Nanobody Variants on Acyl-coenzyme A Thioesterase 13: Worked Problems

The surface covered here belongs to Acyl-coenzyme A thioesterase 13 from Panpulmonata, and the binder is a nanobody, a single antibody domain that reaches its target mainly through three loops, CDR1, CDR2 and CDR3. Every structure and every outcome below is computed, not measured, so whether any of these designs truly binds is unknown.

Target sequence: MAARAGGRLTFDALKKFVADRAKSPGYESIFDQLKVVSGGDGNCSCELVVSPKMLNDFGTLHGGVTASLVDAVSTYALTTTGSGRPGSSVDLNISYLRPVKVNEVITISARTLSCGRTIAFSCVDITKTNTGQLVAQGRHSKFVGEPKTSGSSTSS
Starting nanobody sequence: QVQLVESGGGLVQAGGSLRLSCAASGRTSSIIEMGWFRQAPGKEREFVAAITVEFGFTYYADSVKGRFTISRDNAKNTVYLQMNSLKPEDTAVYYCAALQPLTEDSPNDEYQYWGQGTQVTVSS

In silico complex, binder last:
């Protein structure tokens, strides 16, 4: 099965990529329950059941986890369009609108707004899956230009 | 201080289409999301669809995906629900709802404003 089409990830490759990152020993393992629902053409939608390791001291979804979801899922969306480069973060902006409790299911929906040769812009909504209530909104800009050395690139 | 008024309900045969409208008035500048819920007799009110104001993402209950489309008039605080391929199971009172950001005085996780509802009846 081809992992990329014209440099961009296929939907099946994206699902595997997300699942494999959840098994890494580092920070990305916090997303072990993140499921890719749809992806392609600069879009990606994921679902997540909020688990105890994701909570702040008040028992609601940690703002840092929210920010990490905006970062990650917008990057997944970006890999499905343009050159497919995940790029490096330039700016990440989050508006926190509503708390989420443990065991609630959230949907993270990302759209690539534009992807030039060097800079890509994305937007993200996070909602409670069962009621549609908006939880958070994010904007993410990324450098997607050519790596400074032989093909090395990162995402964040 | 937000008022929501639904319109467009009625009687339609299975397989037919209806378009619901919901106009918001009053202090609408703080609305961040609008949506539709429905309630059939003897059942709990259930989520149908929502659209976010700033980015325009749309969300649907599984039971209506592919058949219903929510949209919003960019110039107005009006949302529409286009209902195609209607089934008898879609028979319900449809309610428009609007969401505002939470404040210290808004501890509830529910939508803050609700319309009075419009009846949709789908005959076999």
């Amino acid at each position: 099965m081809a992992a990329r089409a014209g440099g961009r990830l296929t939907f099946d490759a994206l699902k595997k990529f997300v699942a494999d990152r959840a098994k890494s020993p580092g920070y990305e393992s916090i997303f072990d329950q993140l499921k890719v629902v749809s992806g392609g053409d600069g879009n990606c939608s994921c679902e997540l059941v909020v688990s105890p390791k994701m909570l702040n001291d008040f028992g609601t979804l940690h703002g840092g986890v929210t920010a990490s979801l905006v970062d990650a899922v917008s990057t997944y969306a970006l890999t499905t369009t343009g050159s497919g480069r995940p790029g490096s973060s330039v700016d990440l902006n989050i508006s926190y609108l509503r708390p989420v409790k443990v065991n609630e299911v959230i949907t993270i929906s990302a759209r690539t707004l534009s992807c030039g040769r060097t800079i890509a812009f994305s937007c993200v909504d996070i909602t409670k899956t069962n009621t549609g209530q908006l939880v958070a909104q994010g904007r993410h800009s990324k450098f997607v230009g050519e790596p400074k050395t032989s093909g090395s690139s990162t995402s964040s | 201080q937000v008022q929501l008024v639904e319109s467009g309900g009625g009687l339609v045969q299975a397989g037919g289409s209806l378009r619901l409208s919901c106009a918001a008035s009053g202090r609408t500048s703080s609305i961040i999301e609008m949506g539709w819920f429905r309630q059939a007799p003897g059942k709990e009110r259930e989520f149908v669809a929502a659209i976010t104001v700033e980015f325009g993402f749309t969300y649907y209950a599984d039971s209506v995906k592919g058949r219903f489309t929510i949209s919003r008039d960019n110039a107005k605080n009006t949302v529409y629900l286009q209902m195609n391929s209607l089934k008898p199971e879609d028979t319900a009172v449809y309610y428009c709802a609007a969401l505002q950001p939470l404040t210290e005085d808004s501890p509830n996780d529910e939508y803050q404003y609700w319309g009075q509802g419009t009846q949709v009846t789908v005959s076999s």

Residues are numbered sequentially along each chain. The covered surface combines strand residues, among them Ser109 to Arg111, Cys123 to Asp125 and Gln137 to Arg139, with loops around Leu97 to Pro99 and Thr129 to Leu134. It is mixed in character: greasy at Val124 and Leu134, positive at Arg98, Lys128 and Arg139, negative at Asp125.

In the starting model, CDR2 lies along the strands. The binder's Phe55 and Phe57 cover Cys123, Val124 and Asp125, while its Glu54 forms a salt bridge with target Arg139. CDR1 meets Leu134, and CDR3 reaches Arg98, Lys128 and Gln133. This nanobody is the first working design; a variant replaces it only if it ranks better.

1. Problem: Thr52 sits in CDR2 of the binder. What does T52S, the loss of one methyl group, do? Solution: Predicted affinity decreases greatly, and the working design stays. Thr52 hydrogen-bonds to target Asp125 and rests on Asp125 and Leu134; in the variant the nanobody adopts a different pose, with Ser52 against Ile119. Serine can still hydrogen-bond, so the side-chain chemistry alone does not explain so large a drop.

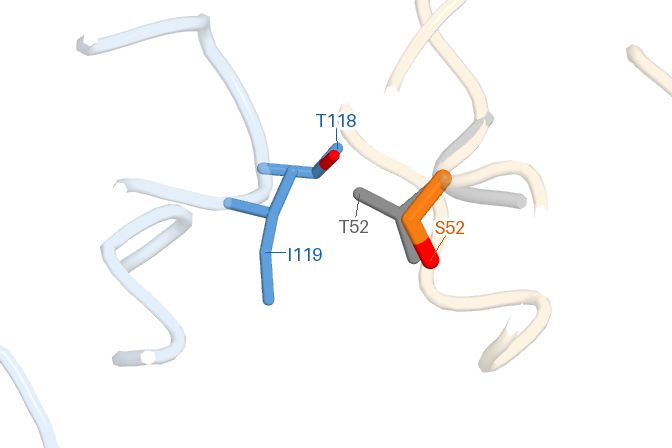
T52S, with the old binder laid onto the new pose, near target residues Thr118 and Ile119; old side chain gray, new one orange, target residues blue. In every panel, a dashed line is a polar contact in that particular model; the discussion ignores those that don't recur across predictions.

2. Problem: Two CDR2 aromatics change together, F55Y and F57L. How does the pair fare? Solution: It ranks far worse and is not kept. Phe55 makes a backbone hydrogen bond to Arg111 and covers Cys123, Val124, Asp125, Gln137 and Arg139; Phe57 lies over Ser109 to Arg111 and Cys123 to Asp125. The variant's own pose is too uncertain to read. Tyrosine adds a polar hydroxyl and leucine removes an aromatic ring, and either may suit this surface poorly.

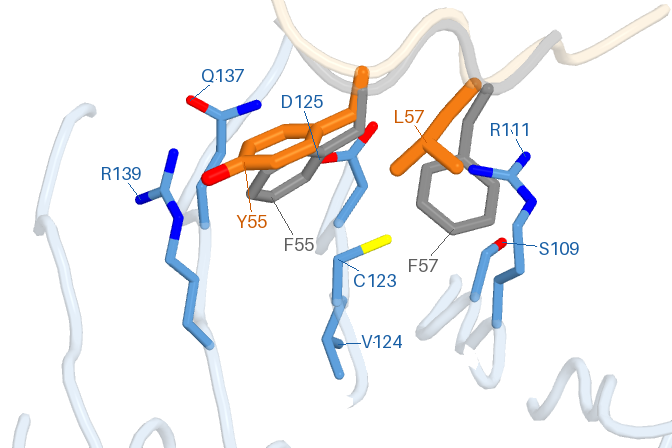
F55Y and F57L, laid onto the earlier design's pose, with target residues Ser109, Arg111, Cys123, Val124, Asp125, Gln137 and Arg139.

3. Problem: One CDR2 change, F57Q, joins two in CDR3, L99P and Y111L. What is the combined effect? Solution: The variant is predicted to be strongly deleterious, so the working design is unchanged. Gln57 keeps only a hydrogen bond to Arg111 in place of Phe57's broad cover. Pro99 touches Arg98 but no longer Gln133 or Leu134, and Leu111 loses Tyr111's hydrogen bond to the backbone of Thr131. The pose shifts: Glu33 gains a salt bridge with Arg98, while Thr52 loses Asp125. A polar chain at 57 probably covers less greasy surface, but the three effects cannot be separated.

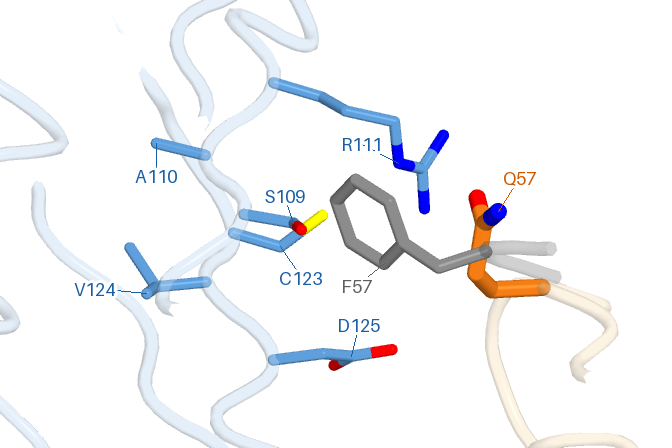
F57Q beside target residues Ser109, Ala110, Arg111, Cys123, Val124 and Asp125.

4. Problem: Gln100 lies in CDR3. What follows from Q100P? Solution: The change is expected to hurt badly, and it is dropped. Gln100 uses its backbone, not its side chain, to hydrogen-bond to target Arg98. No reliable pose is available for Pro100, but proline's stiff backbone may well be a poor fit where the backbone itself makes the contact.

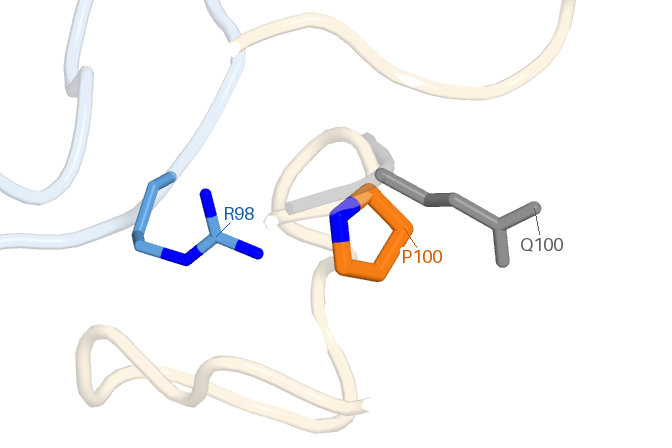
Q100P, laid onto the earlier design's pose, with target residue Arg98.

5. Problem: F57V in CDR2 is paired with Y111K in CDR3. Does the pair help or hurt? Solution: Predicted affinity falls steeply, leaving the working design in place. Phe57 spans Ser109 to Arg111 and Cys123 to Asp125, and Tyr111 hydrogen-bonds to the backbone of Thr131 while resting on Gln133. The model gives no trustworthy placement for the new residues. Valine is much smaller than phenylalanine and probably fills less of the surface, though this pair alone cannot divide the blame.

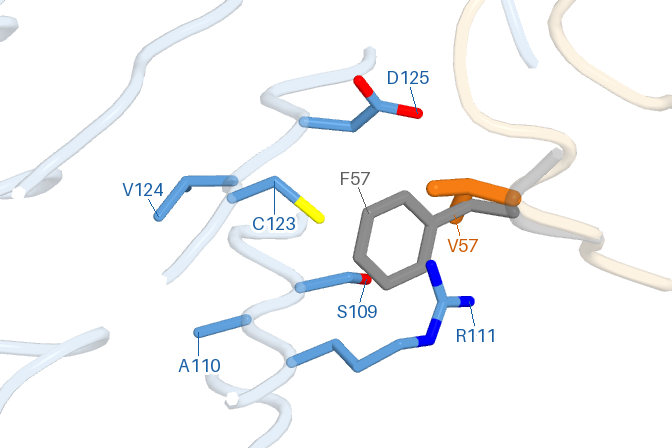
F57V, laid onto the earlier design's pose, with target residues Ser109, Ala110, Arg111, Cys123, Val124 and Asp125.

6. Problem: T52V in CDR2 comes with E110V in CDR3. What does swapping both for valine do? Solution: This variant ranks far worse, and neither change is carried forward. Thr52 holds Asp125 by a hydrogen bond, whereas Glu110 has only marginal contact with Gln133. The new pose is unclear. Valine's side chain cannot hydrogen-bond, which may leave Asp125 unsatisfied, but the contribution of E110V remains unknown.

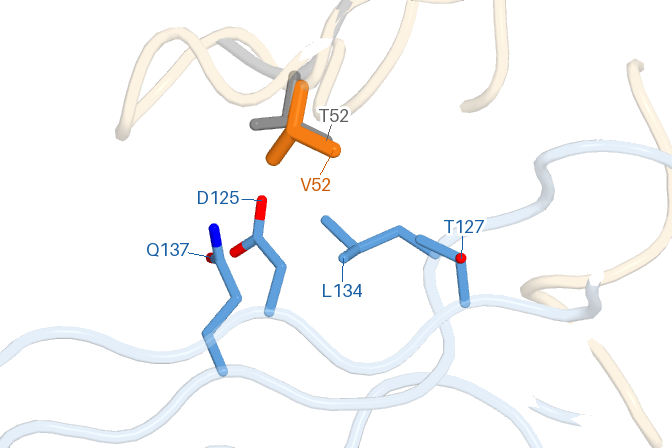
T52V, laid onto the earlier design's pose, with target residues Asp125, Thr127, Leu134 and Gln137.

7. Problem: In CDR1 the change is I32Q, and in CDR3 it is L99P. What is the result? Solution: Together they are predicted to be highly deleterious, so the working design stands. Ile32 rests on Leu134, but Gln32 only grazes Leu97, Leu134 and Gln137. Pro99 keeps Arg98 and gives up Gln133 and Leu134. New contacts from Glu33 to Leu134 and from Ala50 to Gly132 do not make up the difference. Polar glutamine is probably a weaker partner for greasy Leu134.

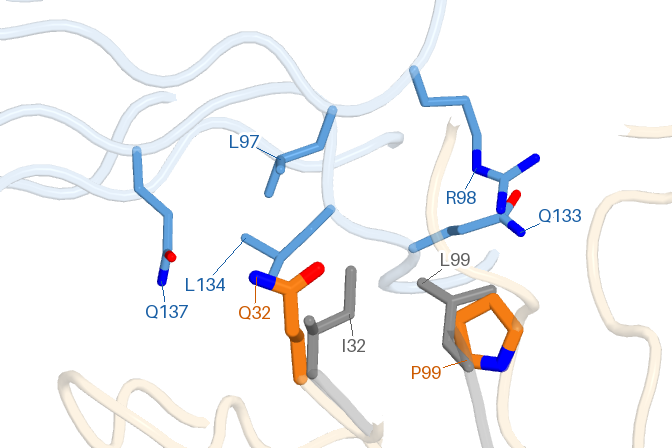
I32Q and L99P with target residues Leu97, Arg98, Gln133, Leu134 and Gln137.

8. Problem: Asp109 is near the end of CDR3. What does D109G, which removes its side chain, do? Solution: Predicted affinity decreases sharply, and the aspartate is retained. Asp109 forms a salt bridge with target Lys128. Glycine has no charge to offer, so the loss of this pairing is a likely cause, although the variant's own pose cannot be read with confidence.

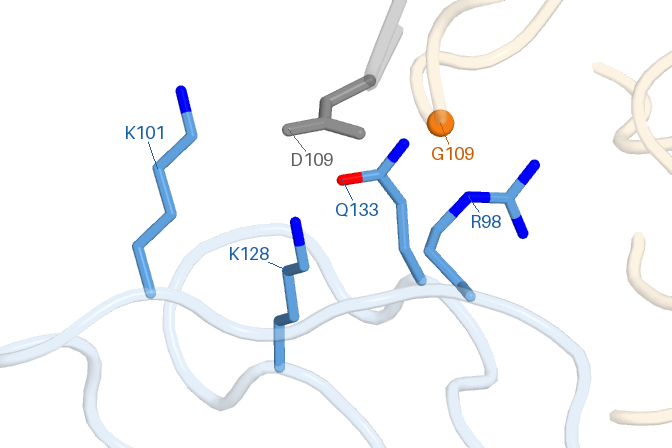
D109G, laid onto the earlier design's pose, with target residues Arg98, Lys101, Lys128 and Gln133.

9. Problem: Two CDR3 changes arrive together, L99I and D109Y. How do they rank? Solution: Far worse than the working design, which therefore continues. Leu99 rests on Arg98, Gln133 and Leu134, and Asp109 is bonded to Lys128 by charge. The prediction is unsure of the new arrangement. Tyrosine cannot replace aspartate's negative charge, a plausible reason for the loss, but the part played by the milder L99I is not isolated.

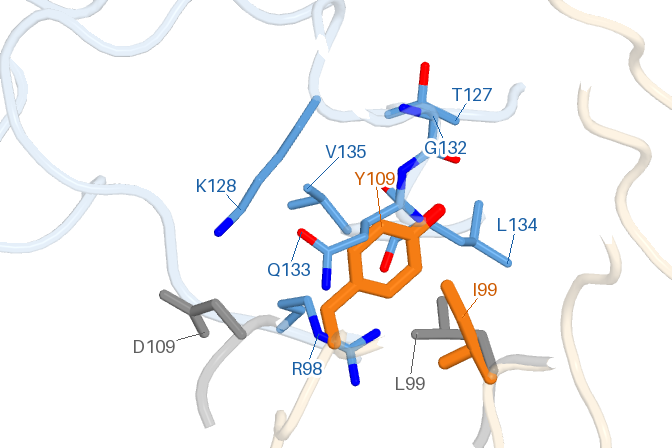
L99I and D109Y, laid onto the earlier design's pose, with target residues Arg98, Thr127, Lys128, Gly132, Gln133, Leu134 and Val135.

10. Problem: What if Phe57 in CDR2 becomes negatively charged, as F57E, with nothing else altered? Solution: The change is expected to hurt a great deal and is set aside. Phe57 covers Ser109, Ala110, Arg111, Cys123, Val124 and Asp125. Glu57 has no dependable modelled position. Arg111 might welcome a negative charge, but Asp125 would repel it and Val124 offers it nothing, so the mismatch is probably one of polarity and charge.

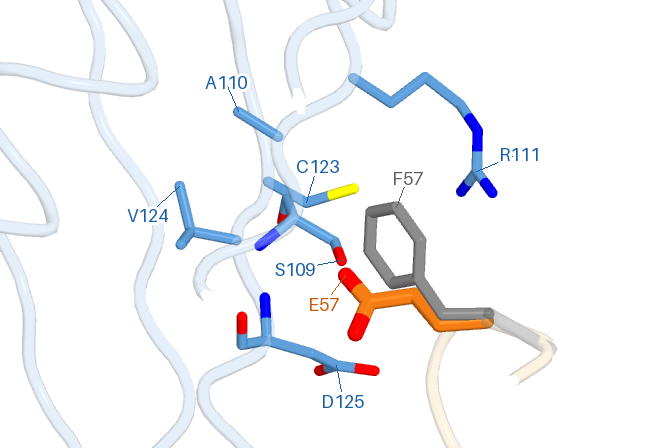
F57E, laid onto the earlier design's pose, with target residues Ser109, Ala110, Arg111, Cys123, Val124 and Asp125.

11. Problem: Tyr111, late in CDR3, is changed on its own in Y111K. What happens? Solution: Predicted affinity increases, and this variant becomes the working design. Tyr111's hydrogen bond to the backbone of Thr131 and its contact with Gln133 disappear, and Lys111 merely brushes Arg98, a residue of like charge. The gains lie elsewhere: Ile32 reaches Leu97, Phe55 reaches Gly138, and Leu102 forms a backbone-to-backbone hydrogen bond with Leu97, while Phe55 leaves Asp125. The benefit therefore seems to come from the resettled pose rather than from lysine's own contacts.

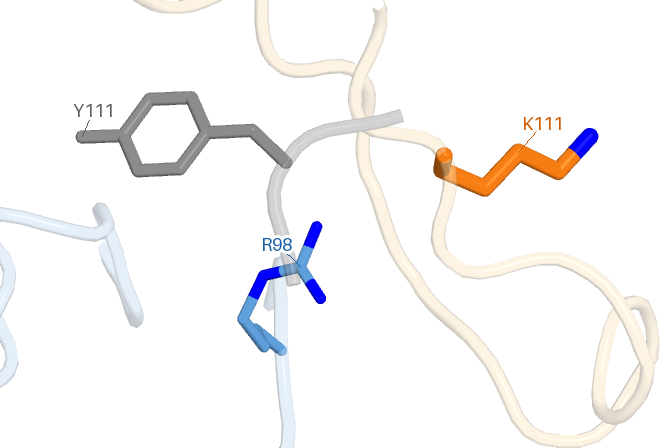
Y111K, with the old binder laid onto the new pose, near target residue Arg98.

12. Problem: On the lysine-bearing design, I32G in CDR1 is combined with F57Y in CDR2. What is the effect? Solution: The pair ranks far worse, and both changes are discarded. Ile32 now rests on Leu97 and Leu134, and Phe57 still covers Ser109 to Arg111 and Cys123 to Asp125. The variant's contacts are not reliably modelled. Glycine offers no side chain to cover the two leucines, which may matter, but the fault cannot be assigned to one change.

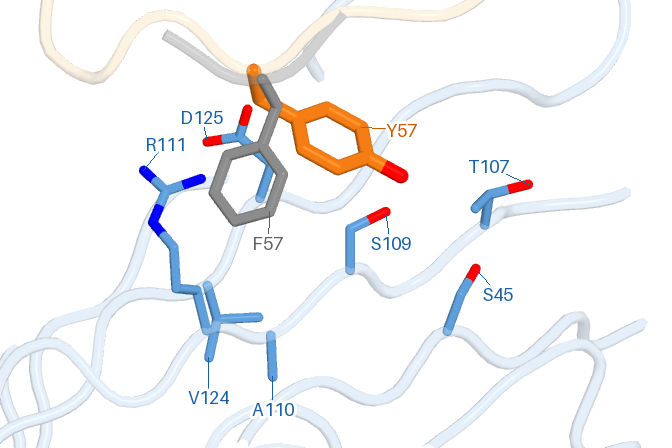
F57Y, laid onto the earlier design's pose, with target residues Ser45, Thr107, Ser109, Ala110, Arg111, Val124 and Asp125.

13. Problem: Three CDR3 changes are made at once: L99D, L102P and K111Y, the last restoring the original tyrosine. How does the set fare? Solution: It is predicted to be beneficial and is carried forward whole. Leu99's contacts with Arg98, Gln133 and Leu134 give way to Asp99's salt bridge with Arg98 and hydrogen bond to Gln133. Pro102 rests on Leu97 and Arg98, without Leu102's backbone bond to Leu97. Tyr111 again hydrogen-bonds to the backbone of Thr131. Asp109 gains a salt bridge with Lys128, and the backbones of Asn108 and Glu110 bond to Arg98 and Gln133. Negative Asp99 suits positive Arg98, though no single change can claim the gain.

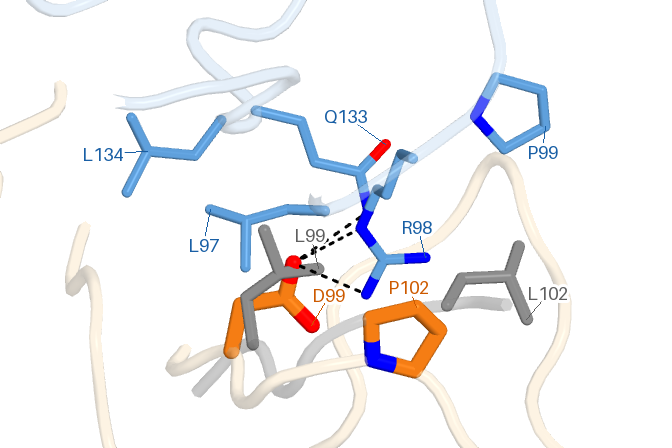
L99D and L102P with target residues Leu97, Arg98, Pro99, Gln133 and Leu134.

14. Problem: F55M in CDR2 is tried with P107L in CDR3. Is the flexible methionine tolerated? Solution: Not in this pair; predicted affinity drops heavily, and the working design holds. Yet Met55 keeps the backbone hydrogen bond to Arg111 and the contacts with Cys123, Val124, Gln137 and Arg139, even adding Asp125. Pro107 grazed Arg98, and Leu107 has no lasting contact. Tyr59 loses its hydrogen bond to Asp125. The contacts do not account for the size of the loss; the missing aromatic ring is only a possible factor.

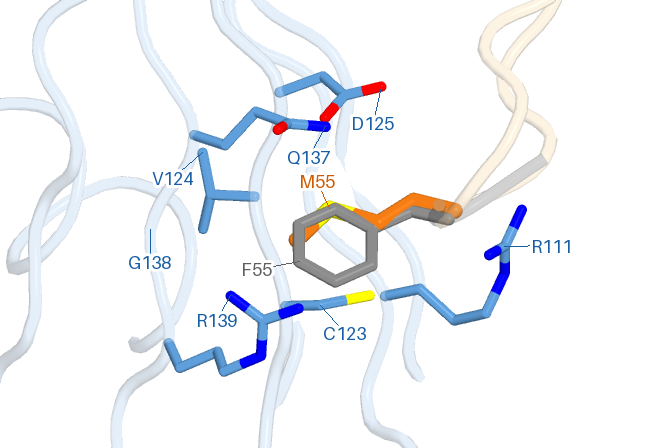
F55M with target residues Arg111, Cys123, Val124, Asp125, Gln137, Gly138 and Arg139.

15. Problem: What does F57Y do as a lone change in CDR2? Solution: It is predicted to be severely deleterious, so phenylalanine stays. Phe57's partners are unchanged, from Ser109 to Arg111 and Cys123 to Asp125, but where Tyr57 would settle is uncertain. The ring is retained, so the added hydroxyl is the probable problem: this spot appears to want an aromatic without a polar tip.

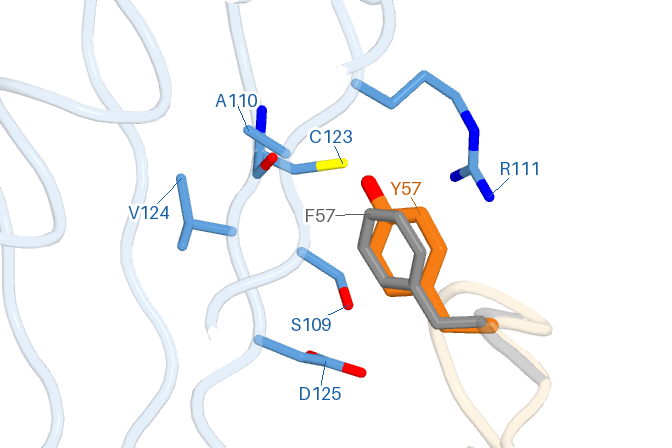
F57Y, laid onto the earlier design's pose, with target residues Ser109, Ala110, Arg111, Cys123, Val124 and Asp125.

16. Problem: E110D shortens an acidic side chain in CDR3. Does the length matter? Solution: The change is predicted to be neutral, and the working design keeps Glu110. Both residues make the same backbone hydrogen bond to Gln133, which fits the flat result, since the side chain is not the part in use. Pro102 loses its contact with Leu97, at no evident cost.

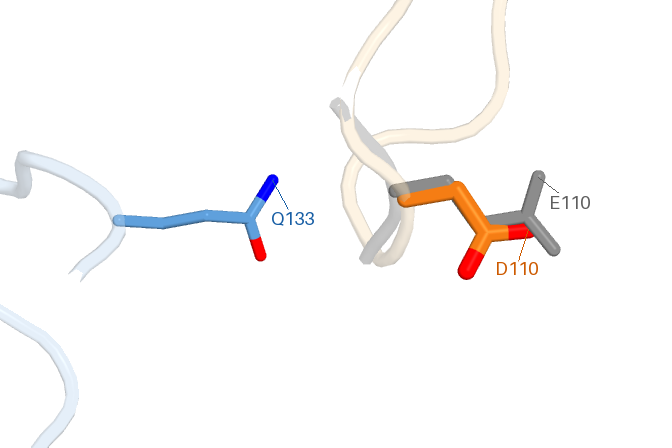
E110D beside target residue Gln133.

17. Problem: F55E in CDR2 is joined by Q100W and Y111H in CDR3. What is the outcome? Solution: The trio ranks far worse and goes no further. Phe55 covers Cys123, Val124, Gln137 and Arg139, Gln100 holds Arg98 through its backbone, and Tyr111 hydrogen-bonds to the backbone of Thr131. No replacement has a clear modelled position. A charged Glu55 probably sits badly against Cys123 and Val124, but the three changes are not separated.

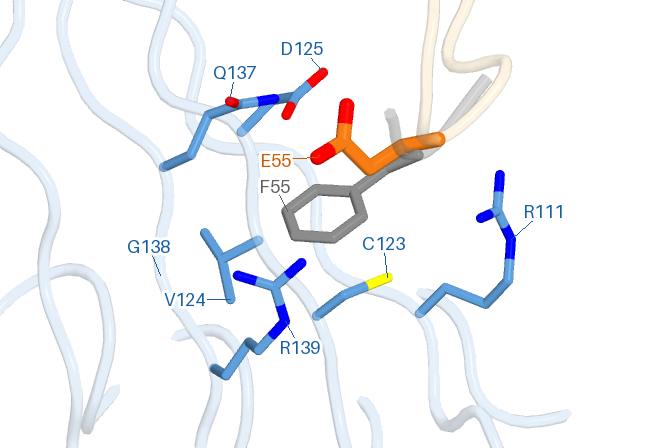
F55E, laid onto the earlier design's pose, with target residues Arg111, Cys123, Val124, Asp125, Gln137, Gly138 and Arg139.

18. Problem: E33N in CDR1 is made together with T52S in CDR2. What does this pair do? Solution: Predicted affinity increases, and the variant becomes the working design. Glu33 hydrogen-bonds to the backbone of Leu134; Asn33 bonds instead to the backbone of Gly132 and still touches Leu134. Ser52 keeps the hydrogen bond to Asp125, unlike in Problem 1, where the pose moved. Asparagine is uncharged but still polar, which may suit a backbone partner, though the pair's gain cannot be divided.

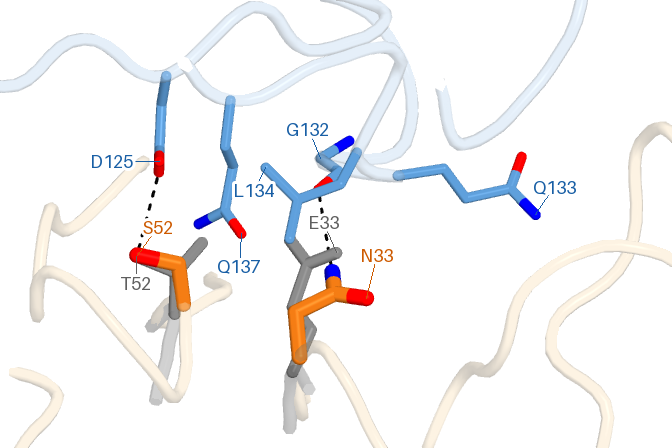
E33N and T52S with target residues Asp125, Gly132, Gln133, Leu134 and Gln137.

The last working design is the best overall, and it ranks far better than the start. It differs by E33N, T52S, L99D and L102P.

Final nanobody sequence: QVQLVESGGGLVQAGGSLRLSCAASGRTSSIINMGWFRQAPGKEREFVAAISVEFGFTYYADSVKGRFTISRDNAKNTVYLQMNSLKPEDTAVYYCAADQPPTEDSPNDEYQYWGQGTQVTVSS

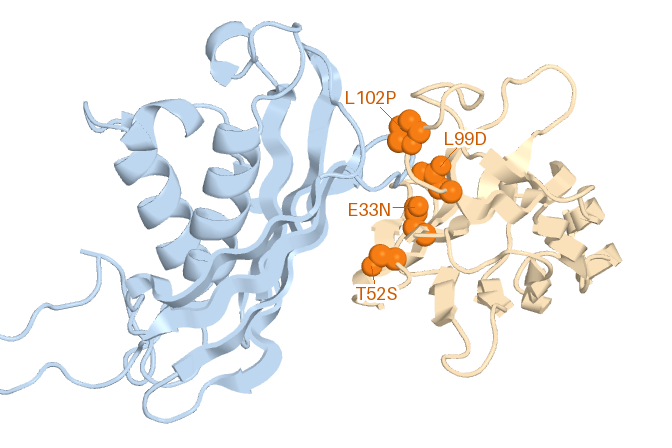
The whole final complex, with the target pale blue, the binder pale orange, and the side chains that differ from the start shown as orange spheres.

What does this target want from a binder? The predictions favor phenylalanine at position 57, against Ser109 to Arg111 and Cys123 to Asp125. Glutamate and tyrosine each fail there alone, and leucine, valine and glutamine fail in combinations. Phenylalanine also looks best at 55, although tyrosine, methionine and glutamate were tried only alongside other changes.

Around the greasy centre, charge and polarity count. Asp109 should stay opposite Lys128, since glycine alone is costly. Asp99 appears to suit Arg98, while proline and isoleucine at 99 appear only in losing combinations. At 52, a small hydroxyl residue that reaches Asp125 is favored, but serine's value depends on its setting: it loses alone in the start and gains beside Asn33. A greasy Ile32 against Leu97 and Leu134 seems preferable to glutamine or glycine, with the same doubt about combinations.

Position 100 needs a backbone free to meet Arg98, so proline is best avoided. Position 110 tolerates aspartate or glutamate. Position 111 is less settled: lysine helps in the start, yet tyrosine returns in a better design and bonds to the backbone of Thr131. Overall, the predictions favor keeping the CDR2 aromatics and placing acidic side chains opposite the target's positive ones.